Substitutions in an antibody Fv against a Campylobacter colicin immunity protein

The target was a colicin immunity domain-containing protein from Campylobacter, possibly just one domain of it. The site was a largely helical surface with adjoining loops, where aromatic side chains lay among acidic and other polar ones.

Target sequence: MMILLNTINGSSFVIYNNFLTLMKDFANDKIDASTYQTQFFKLLHKNDGFFNNYYDVMQSLFYDVEEYCPIKELRNAGEIDEIALKNSTINTLNQIKP

Starting Fv: VH: QVQLQQSGAELVRPGASVTLSCKASGYTSDIPFMHWVKQTPVHGLEWIGTIVLGSDGAAYNQKFKGKAILTAGKSSSTAYMELRSLTSEDSAVYYCTGTQGGLTYWGQGTLVTVSA VL: DVVMTQTPLSLPVSLGDQASISCRSSQSVQNFNGVYRLHWYLQKPGQSPNLLIYKLSNRASGVPDRFSGSGSGTDFTLKISRVEAEDLGVYFCSQTLHSPETFGGGTKLEIK

Predicted starting complex, target first:
């Protein structure tokens, strides 16, 4: 599923239709962690069977996405940074074989 | 303050079905998951399954596949569990749980009593 | 399934005693990033379980510092430095790394 990027007066939209494309783009630095987190939650609300088909690994990844905090000074003890979130995403991608 | 409000106690006969509900409130964002847990004196706490709110998708502990059916309401705050073909083995307290920010919240529990 | 084994099953104490509860997992509950997805709950009489400790050693909001969690490998410990009356109830460990998520059998903390 292709990312659709549109620019309107200097603004860009990032729209994702499936988890695999979203995860690969974050792993490859095409999007930042805040965008990844936002789009991850949006895909959960779109009746997408991918998450349920890979529930065991996607559940673990979801908790890491939820626990991501971009601001170190506001990060609680159980929250994680972008490096940890990317490692989790890459590890999940490695467990999901095409 | 996050609260999970469960439906009231059920007294049901063997062979019937019952549907339990769990409504989340007081959190800063939608809870994307709702988990269900069974508690009995004999088996302790057992995870039944998880519903992804905003989809009809659910995942189940294999032990409860076919016994429990998890669904979500159209709002992103309510989950349902149907227990089918009830037997005395299904008498238990059933909890819903949800996680936000790494913290896990529990509903107050729903007692289901299956009486011949 | 990952089996979570708690000892002791019952722990009689006097108020003010230190208490120590063990939880052992049948396999690793540490994820790729080194985080233990191991949690502790207290269920007081007539109540639902409430989170005490998450991810091995992090106290949940409002949990007093007399509660501490620790461990490594597959062996985990919950300690209460000075038991108070409000600490009585059943303590459960749980793991959320492997599906199905599983719970220990519980440890009842009760007055001697």
């Amino acid at each position: 599923m292709m990312i659709l990027l549109n620019t309107i007066n200097g603004s860009s939209f990032v729209i994702y239709n499936n988890f695999l494309t979203l995860m690969k783009d974050f792993a490859n630095d095409k999007i930042d962690a805040s965008t990844y987190q936002t789009q991850f939650f949006k895909l959960l609300h779109k009746n997408d069977g991918f998450f349920n088909n890979y529930y065991d690994v996607m559940q673990s990844l979801f908790y890491d996405v939820e626990e991501y905090c971009p601001i170190k000074e506001l990060r609680n003890a159980g929250e994680i940074d972008e490096i940890a979130l990317k490692n989790s995403t890459i590890n999940t991608l490695n467990q999901i074989k095409p | 303050q996050v609260q999970l409000q469960q439906s009231g106690a059920e007294l049901v006969r063997p062979g019937a079905s019952v549907t339990l509900s769990c409504k989340a409130s007081g959190y800063t964002s939608d809870i994307p998951f709702m988990h269900w847990v069974k508690q009995t004196p004999v088996h302790g706490l057992e995870w039944i399954g998880t519903i992804v709110l905003g989809s009809d998708g659910a995942a189940y502990n294999q032990k409860f596949k076919g016994k429990a059916i998890l669904t979500a309401g159209k709002s992103s705050s309510t989950a349902y569990m149907e227990l089918r073909s009830l037997t005395s083995e299904d008498s238990a307290v059933y909890y819903c749980t949800g996680t936000q920010g790494g913290l896990t919240y529990w509903g107050q529990g729903t007692l289901v009593t299956v009486s011949a | 399934d990952v089996v979570m084994t708690q000892t002791p099953l019952s722990l009689p104490v006097s108020l003010g005693d230190q208490a120590s509860i063990s939880c052992r997992s049948s396999q690793s509950v540490q994820n790729f990033n080194g985080v233990y997805r191991l949690h502790w709950y207290l269920q007081k009489p007539g109540q639902s379980p409430n989170l005490l400790i998450y991810k091995l050693s992090n106290r949940a909001s409002g949990v007093p510092d007399r509660f501490s969690g620790s461990g490594s490998g597959t062996d985990f410990t919950l300690k209460i430095s000075r038991v108070e009356a409000e600490d009585l109830g059943v303590y459960f460990c749980s793991q959320t790394l492997h599906s199905p998520e599983t719970f220990g059998g519980g440890t009842k903390l009760e007055i001697k």

All structures and binding outcomes here were predictions from interface modeling, not measurements. Numbering runs sequentially along each chain rather than by an antibody scheme, and binder residues are marked VH or VL. Each variant was built on and compared with the reference, meaning the best design up to that point.

1. VL E101F put a phenylalanine in CDR-L3 in place of a glutamate that hydrogen-bonded to target Gln59. Introduced into the reference, it produced a predicted loss in binding. The complex could no longer be modeled with confidence, so there were no new contacts to read. A phenyl ring cannot replace that hydrogen bond, and its bulk probably suited this polar spot poorly.

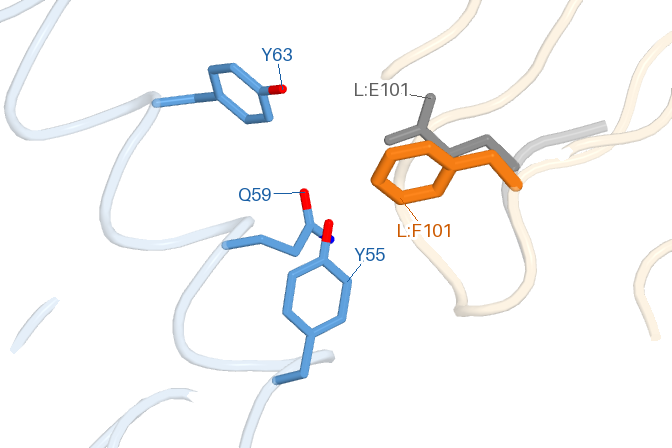
The VL E101F substitution, with the old side chain in gray, the new one in orange, and target Tyr55, Gln59 and Tyr63 in blue. Throughout, dashed lines are the polar contacts of just the one model drawn; the text goes by what most predictions agree on, which may be fewer bonds.

2. VL N33R changed a CDR-L1 asparagine that lay against target Ala84 and hydrogen-bonded to its backbone and to target Ser88. Here the substitution lowered predicted binding. No reliable pose emerged. The short amide had sat close to the helix, and a long, charged arginine probably could not reproduce that fit.

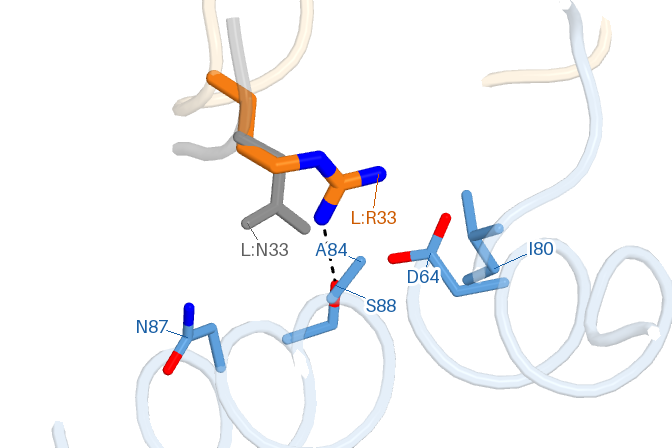
VL N33R beside target Asp64, Ile80, Ala84, Asn87 and Ser88.

3. VH T99R replaced a CDR-H3 threonine that rested on target Tyr63. The variant showed essentially unchanged predicted binding and was not kept. The arginine still touched Tyr63 and added a salt bridge to target Glu67, while VH Phe33 gained contact with target Leu44. The cost of desolvating and ordering a long side chain may have canceled the value of the new charge pair.

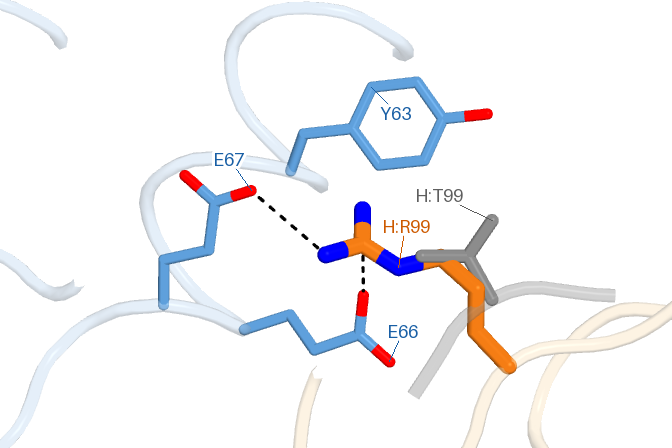
VH T99R with target Tyr63, Glu66 and Glu67.

4. VL F32W enlarged a CDR-L1 ring that lay across target Asn87 and Asn91. Placed in the reference, it produced a loss in computed binding. The binding mode became uncertain, leaving the cause open, although the indole may simply have been too large to lie against this stretch of helix.

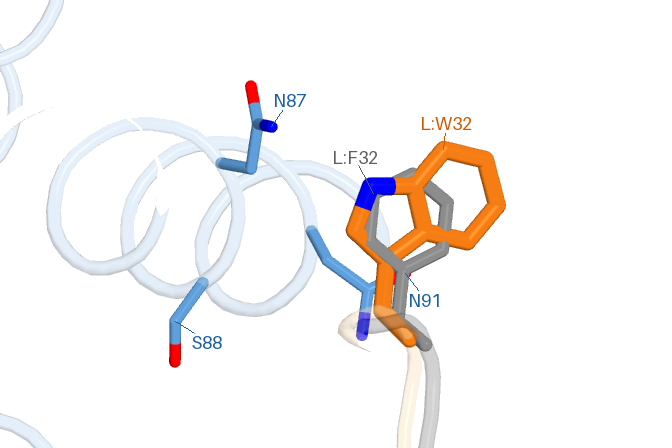
VL F32W near target Asn87, Ser88 and Asn91.

5. VL N33Q lengthened, by one methylene, the amide that bonded to target Ser88 and the backbone of target Ala84. Here the substitution lowered modeled binding, and the Fv could not be placed reliably. Since glutamine keeps the same functional group, and arginine had also lost ground, the likeliest reading was that this position depended on the short reach of asparagine.

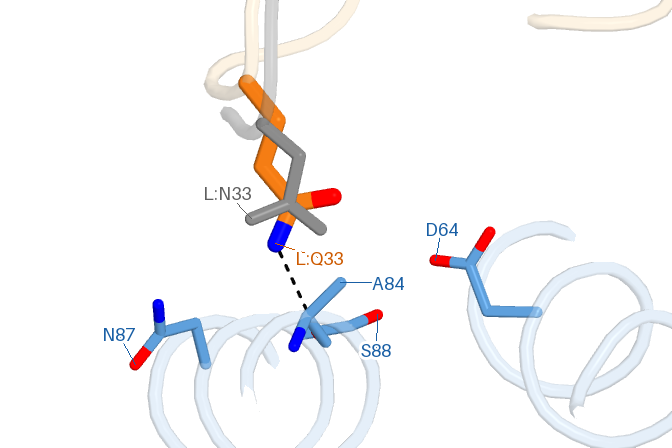
VL N33Q with target Asp64, Ala84, Asn87 and Ser88.

6. VL S99A removed the hydroxyl from a CDR-L3 serine that touched and hydrogen-bonded to target Asp56. The variant showed better predicted binding and replaced the starting Fv as the reference. Alanine packed against target Tyr55 as well as Asp56, and the backbone of VL Leu97 gained a hydrogen bond to target Gln59. The serine's bond may have been worth little in competition with water, whereas a methyl group suited the neighboring aromatic ring.

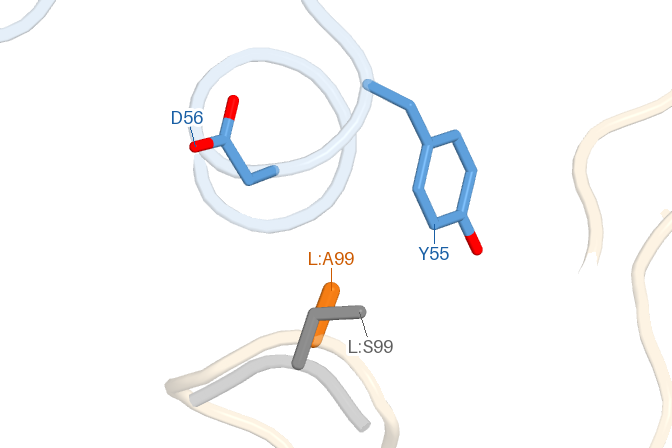
VL S99A beside target Tyr55 and Asp56.

7. VH S55R, VL R37K and VL E101R came together. The CDR-H2 serine touched target Asn47, and the CDR-L1 arginine lay on target Tyr63 while forming salt bridges to target Asp64 and Glu67. The CDR-L3 glutamate, in this reference, hydrogen-bonded to Tyr63. Introduced together, the substitutions produced a large predicted loss in binding, with no trustworthy pose. Lysine might have bridged the acids less well than arginine, and the charge reversal at VL 101 might have disturbed the bond to Tyr63, but no single change could be blamed.

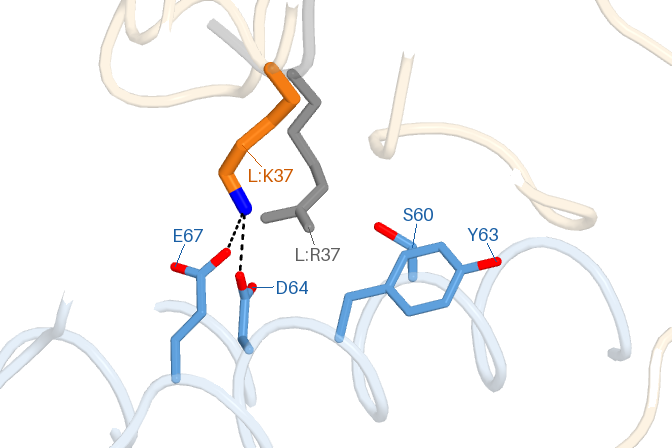
VL R37K with target Ser60, Tyr63, Asp64 and Glu67.

8. VL R37I changed only that arginine, the partner of target Tyr63, Asp64 and Glu67. Here the substitution sharply lowered predicted binding, and again no dependable complex was obtained. A short, branched hydrocarbon offers carboxylates neither charge nor hydrogen bonds, so the result suggested that the arginine anchored the Fv on this acidic patch.

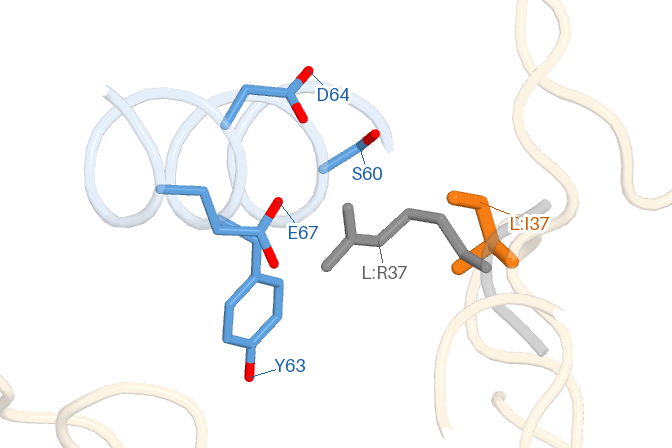
VL R37I with target Ser60, Tyr63, Asp64 and Glu67.

9. VL E101D shortened the CDR-L3 acid that hydrogen-bonded to target Tyr63. The variant showed better computed binding and became the reference. Aspartate kept the bond, although VH Thr50 stopped packing against target Tyr55 and the VL Leu97 backbone lost its bond to target Gln59. The contacts therefore did not explain the gain. Perhaps the shorter side chain held its carboxylate in place at less cost, and a preference for a compact acid would also fit the earlier phenylalanine and arginine variants.

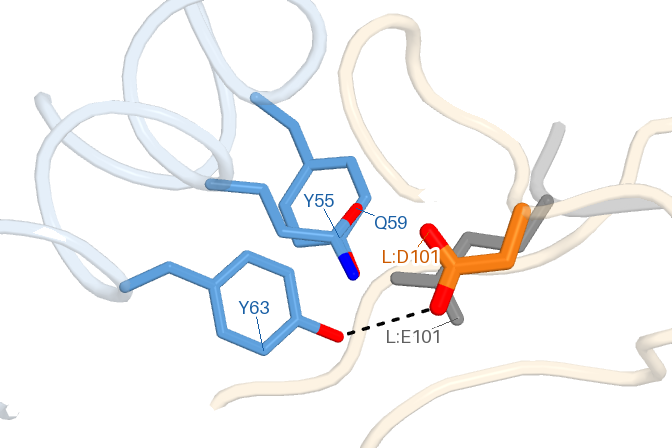
VL E101D near target Tyr55, Gln59 and Tyr63.

10. VH G101P replaced a CDR-H3 glycine whose backbone hydrogen-bonded to target Glu66. Introduced into the reference, it produced a large loss in modeled binding. Proline lost that bond and only grazed target Glu67. Elsewhere, VL Asn33 lost a hydrogen bond to target Asn87, while VL Tyr54 gained one to the backbone of target Ala77. Proline has no amide hydrogen and cannot adopt many of glycine's conformations, and either limitation could have upset the loop's fit.

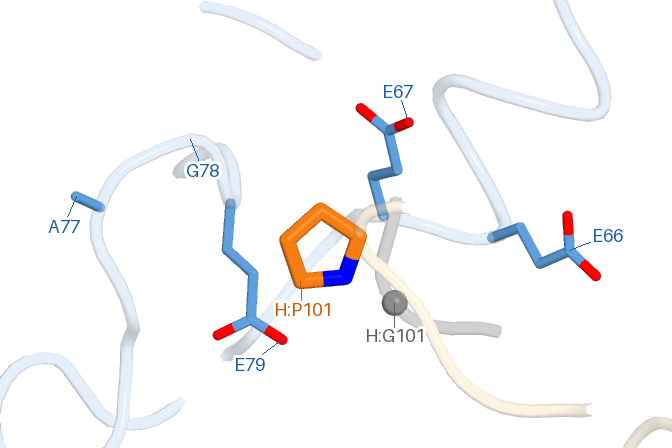
VH G101P with target Glu66, Glu67, Ala77, Gly78 and Glu79.

11. VL Y54R altered a framework tyrosine that leaned on Ala77 and Gly78 in a target loop. Here the substitution lowered expected binding. Arginine still touched Gly78 and hydrogen-bonded to the Ala77 backbone. VH Thr99 came against target Glu66, but VH Gly101 lost its backbone bond to that residue. As that bond had also vanished with the proline, its loss was a plausible cause, along with removal of the flat ring.

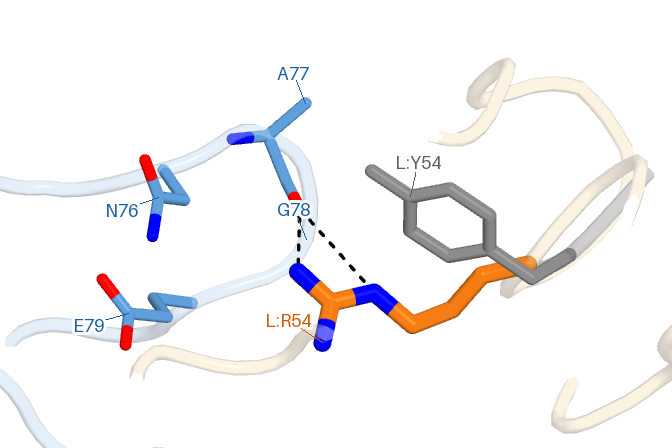
VL Y54R beside target Asn76, Ala77, Gly78 and Glu79.

12. VL Q30L replaced a CDR-L1 glutamine that made no persistent contact with the target. The variant showed better predicted binding and was carried forward as the reference. Leucine made no lasting contact either, so the interface offered no direct explanation. An effect on the shape of the loop carrying VL Asn33 and Arg37 was possible, but only conjecture.

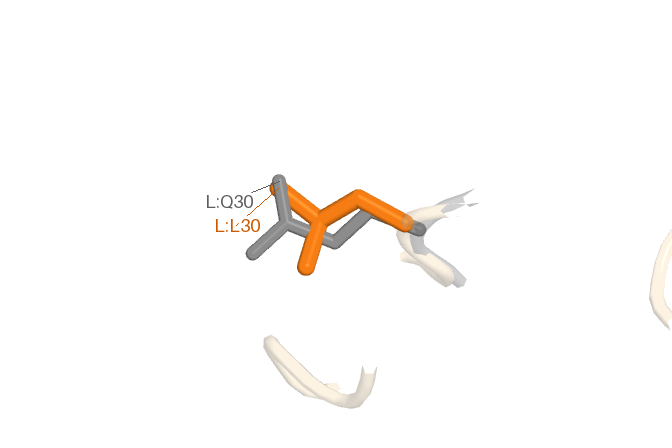
VL Q30L, with no target residue near enough to be drawn.

13. VH A59L, VL Y54L and VL A99M were combined. The CDR-H2 alanine touched target Tyr55, the framework tyrosine lay on target Ala77 and Gly78, and the CDR-L3 alanine now met target Tyr55, Asp56 and Gln59. Added to the reference, the set produced a predicted loss in binding. VH Leu59 reached target Phe51 as well as Tyr55, VL Met99 kept the alanine's partners, and VL Leu54 retained only Gly78. The backbone of VH Gly102 also gained a bond to target Glu66. Crowding around Tyr55 or poorer coverage of the target loop could have outweighed the additions, but the effects could not be separated.

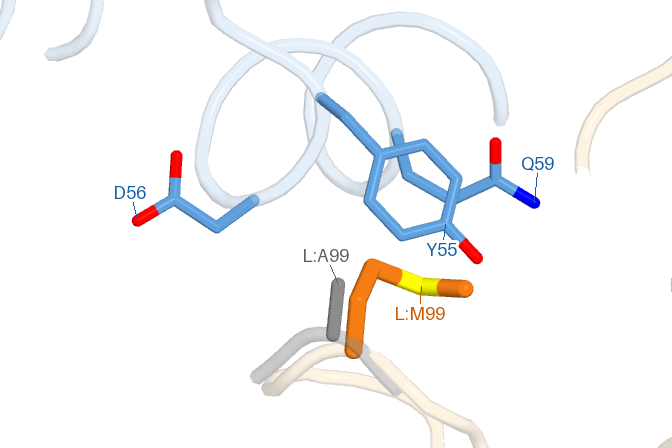
VL A99M with target Tyr55, Asp56 and Gln59.

14. VL H98Y changed a CDR-L3 histidine that had no consistent partner on the target. Here the substitution kept predicted binding about steady, and the histidine was retained. Tyrosine found no regular partner either, which suggested that neither ring contributed much to the interface.

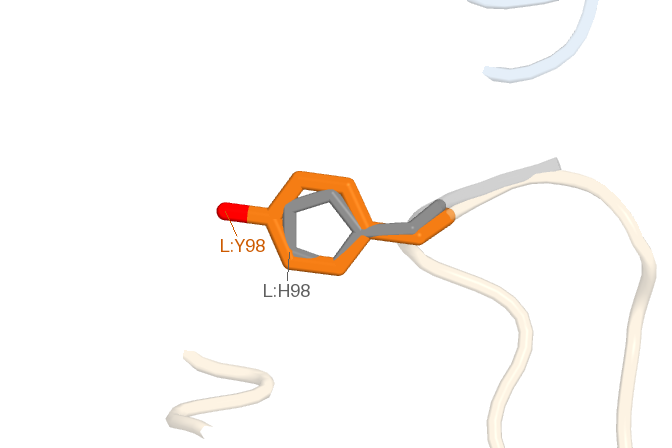
VL H98Y, with no target residue close enough to show.

15. VH P32L, VH T99S and VL F32V were made together. The CDR-H1 proline by now rested on target Phe41, the CDR-H3 threonine only brushed target Tyr63 and Glu66, and the CDR-L1 phenylalanine lay on target Asn87 and Asn91. The variant showed better modeled binding and became the reference. VH Leu32 had no stable target contact, VH Ser99 remained marginal, and VL Val32 kept the phenylalanine's partners. A better fit for a smaller residue at VL 32 would agree with the tryptophan result, and removing the proline might have relaxed CDR-H1. The contacts did not settle the matter, however, and none of these substitutions was tested alone.

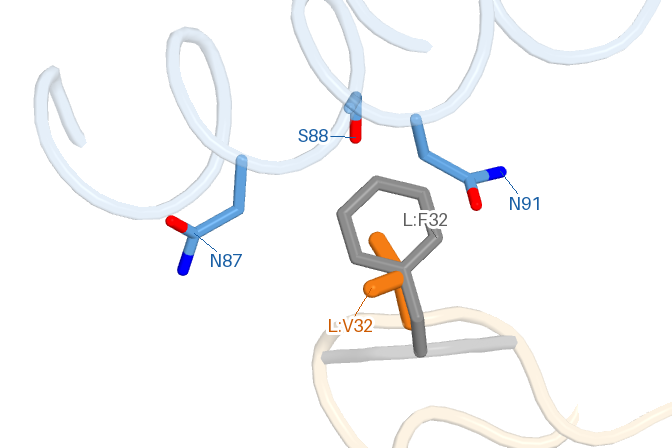
VL F32V near target Asn87, Ser88 and Asn91.

16. VH I31S replaced a CDR-H1 isoleucine that packed against target Phe41 and His45. Introduced into the reference, it produced no clear net change in predicted binding and was not kept. Serine still touched Phe41 and now hydrogen-bonded to His45, while VH Val52 lost contact with target Phe51. The polar gain apparently about balanced the lost packing.

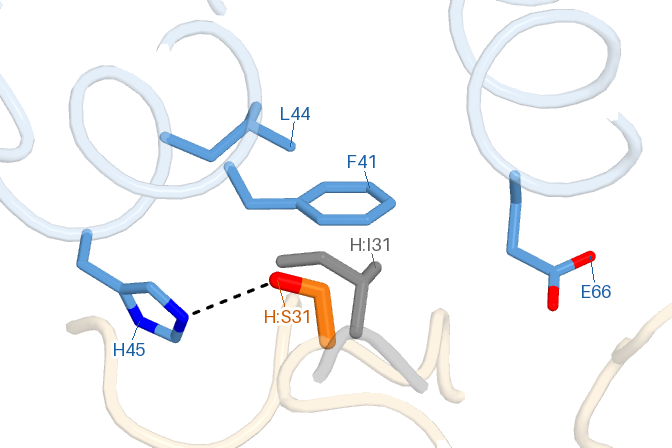
VH I31S with target Phe41, Leu44, His45 and Glu66.

The best design overall was variant 15, which carried VH P32L and T99S together with VL Q30L, F32V, S99A and E101D. It was predicted to bind far better than the starting Fv, and its interface was modeled with confidence.

Final Fv: VH: QVQLQQSGAELVRPGASVTLSCKASGYTSDILFMHWVKQTPVHGLEWIGTIVLGSDGAAYNQKFKGKAILTAGKSSSTAYMELRSLTSEDSAVYYCTGSQGGLTYWGQGTLVTVSA VL: DVVMTQTPLSLPVSLGDQASISCRSSQSVLNVNGVYRLHWYLQKPGQSPNLLIYKLSNRASGVPDRFSGSGSGTDFTLKISRVEAEDLGVYFCSQTLHAPDTFGGGTKLEIK

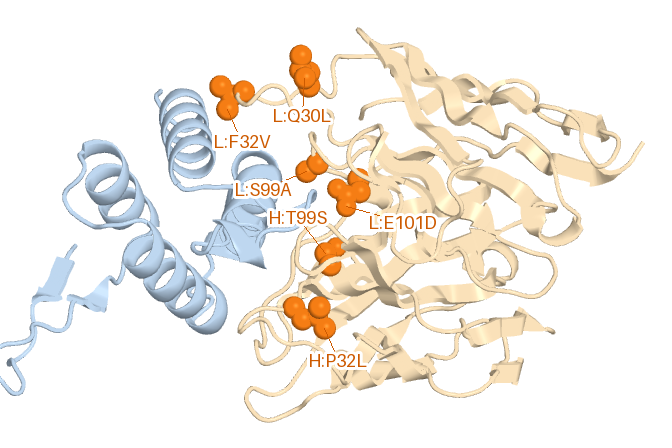
The whole final complex, with the target in pale blue, the Fv in pale orange, and side chains that differ from the start as orange spheres.

Taken together, the predictions favored a binder that surrounded target Tyr63 and complemented the acids beside it. VL Arg37 lay on that ring and paired with target Asp64 and Glu67, with VL Lys55 also engaging Glu67. A short acid at VL 101 hydrogen-bonded to Tyr63, while VH Phe33, VH His35 and VL Thr96 packed around it. On either side, the models favored glycine at VH 101, with its backbone bond to target Glu66, and asparagine at VL 33, against target Ala84, Asn87 and Ser88. Tyrosine remained the preferred residue at VL 54, over the target loop.

The more hydrophobic patch of target Leu44, Phe51 and Tyr55 was covered largely by VH Trp47, Thr50, Val52 and Ala59, most of which were never varied. The predictions favored alanine at VL 99 next to that patch, leucine at VL 30 for reasons the contacts did not reveal, and, less certainly, a small nonpolar residue at VL 32. They argued against removing the arginine at VL 37, putting proline at VH 101, lengthening VL 33, or adding bulk at VL 32 or VL 101. An extra salt bridge or hydrogen bond was not enough by itself, and the predicted gains came mostly with compact side chains that left the central polar contacts intact.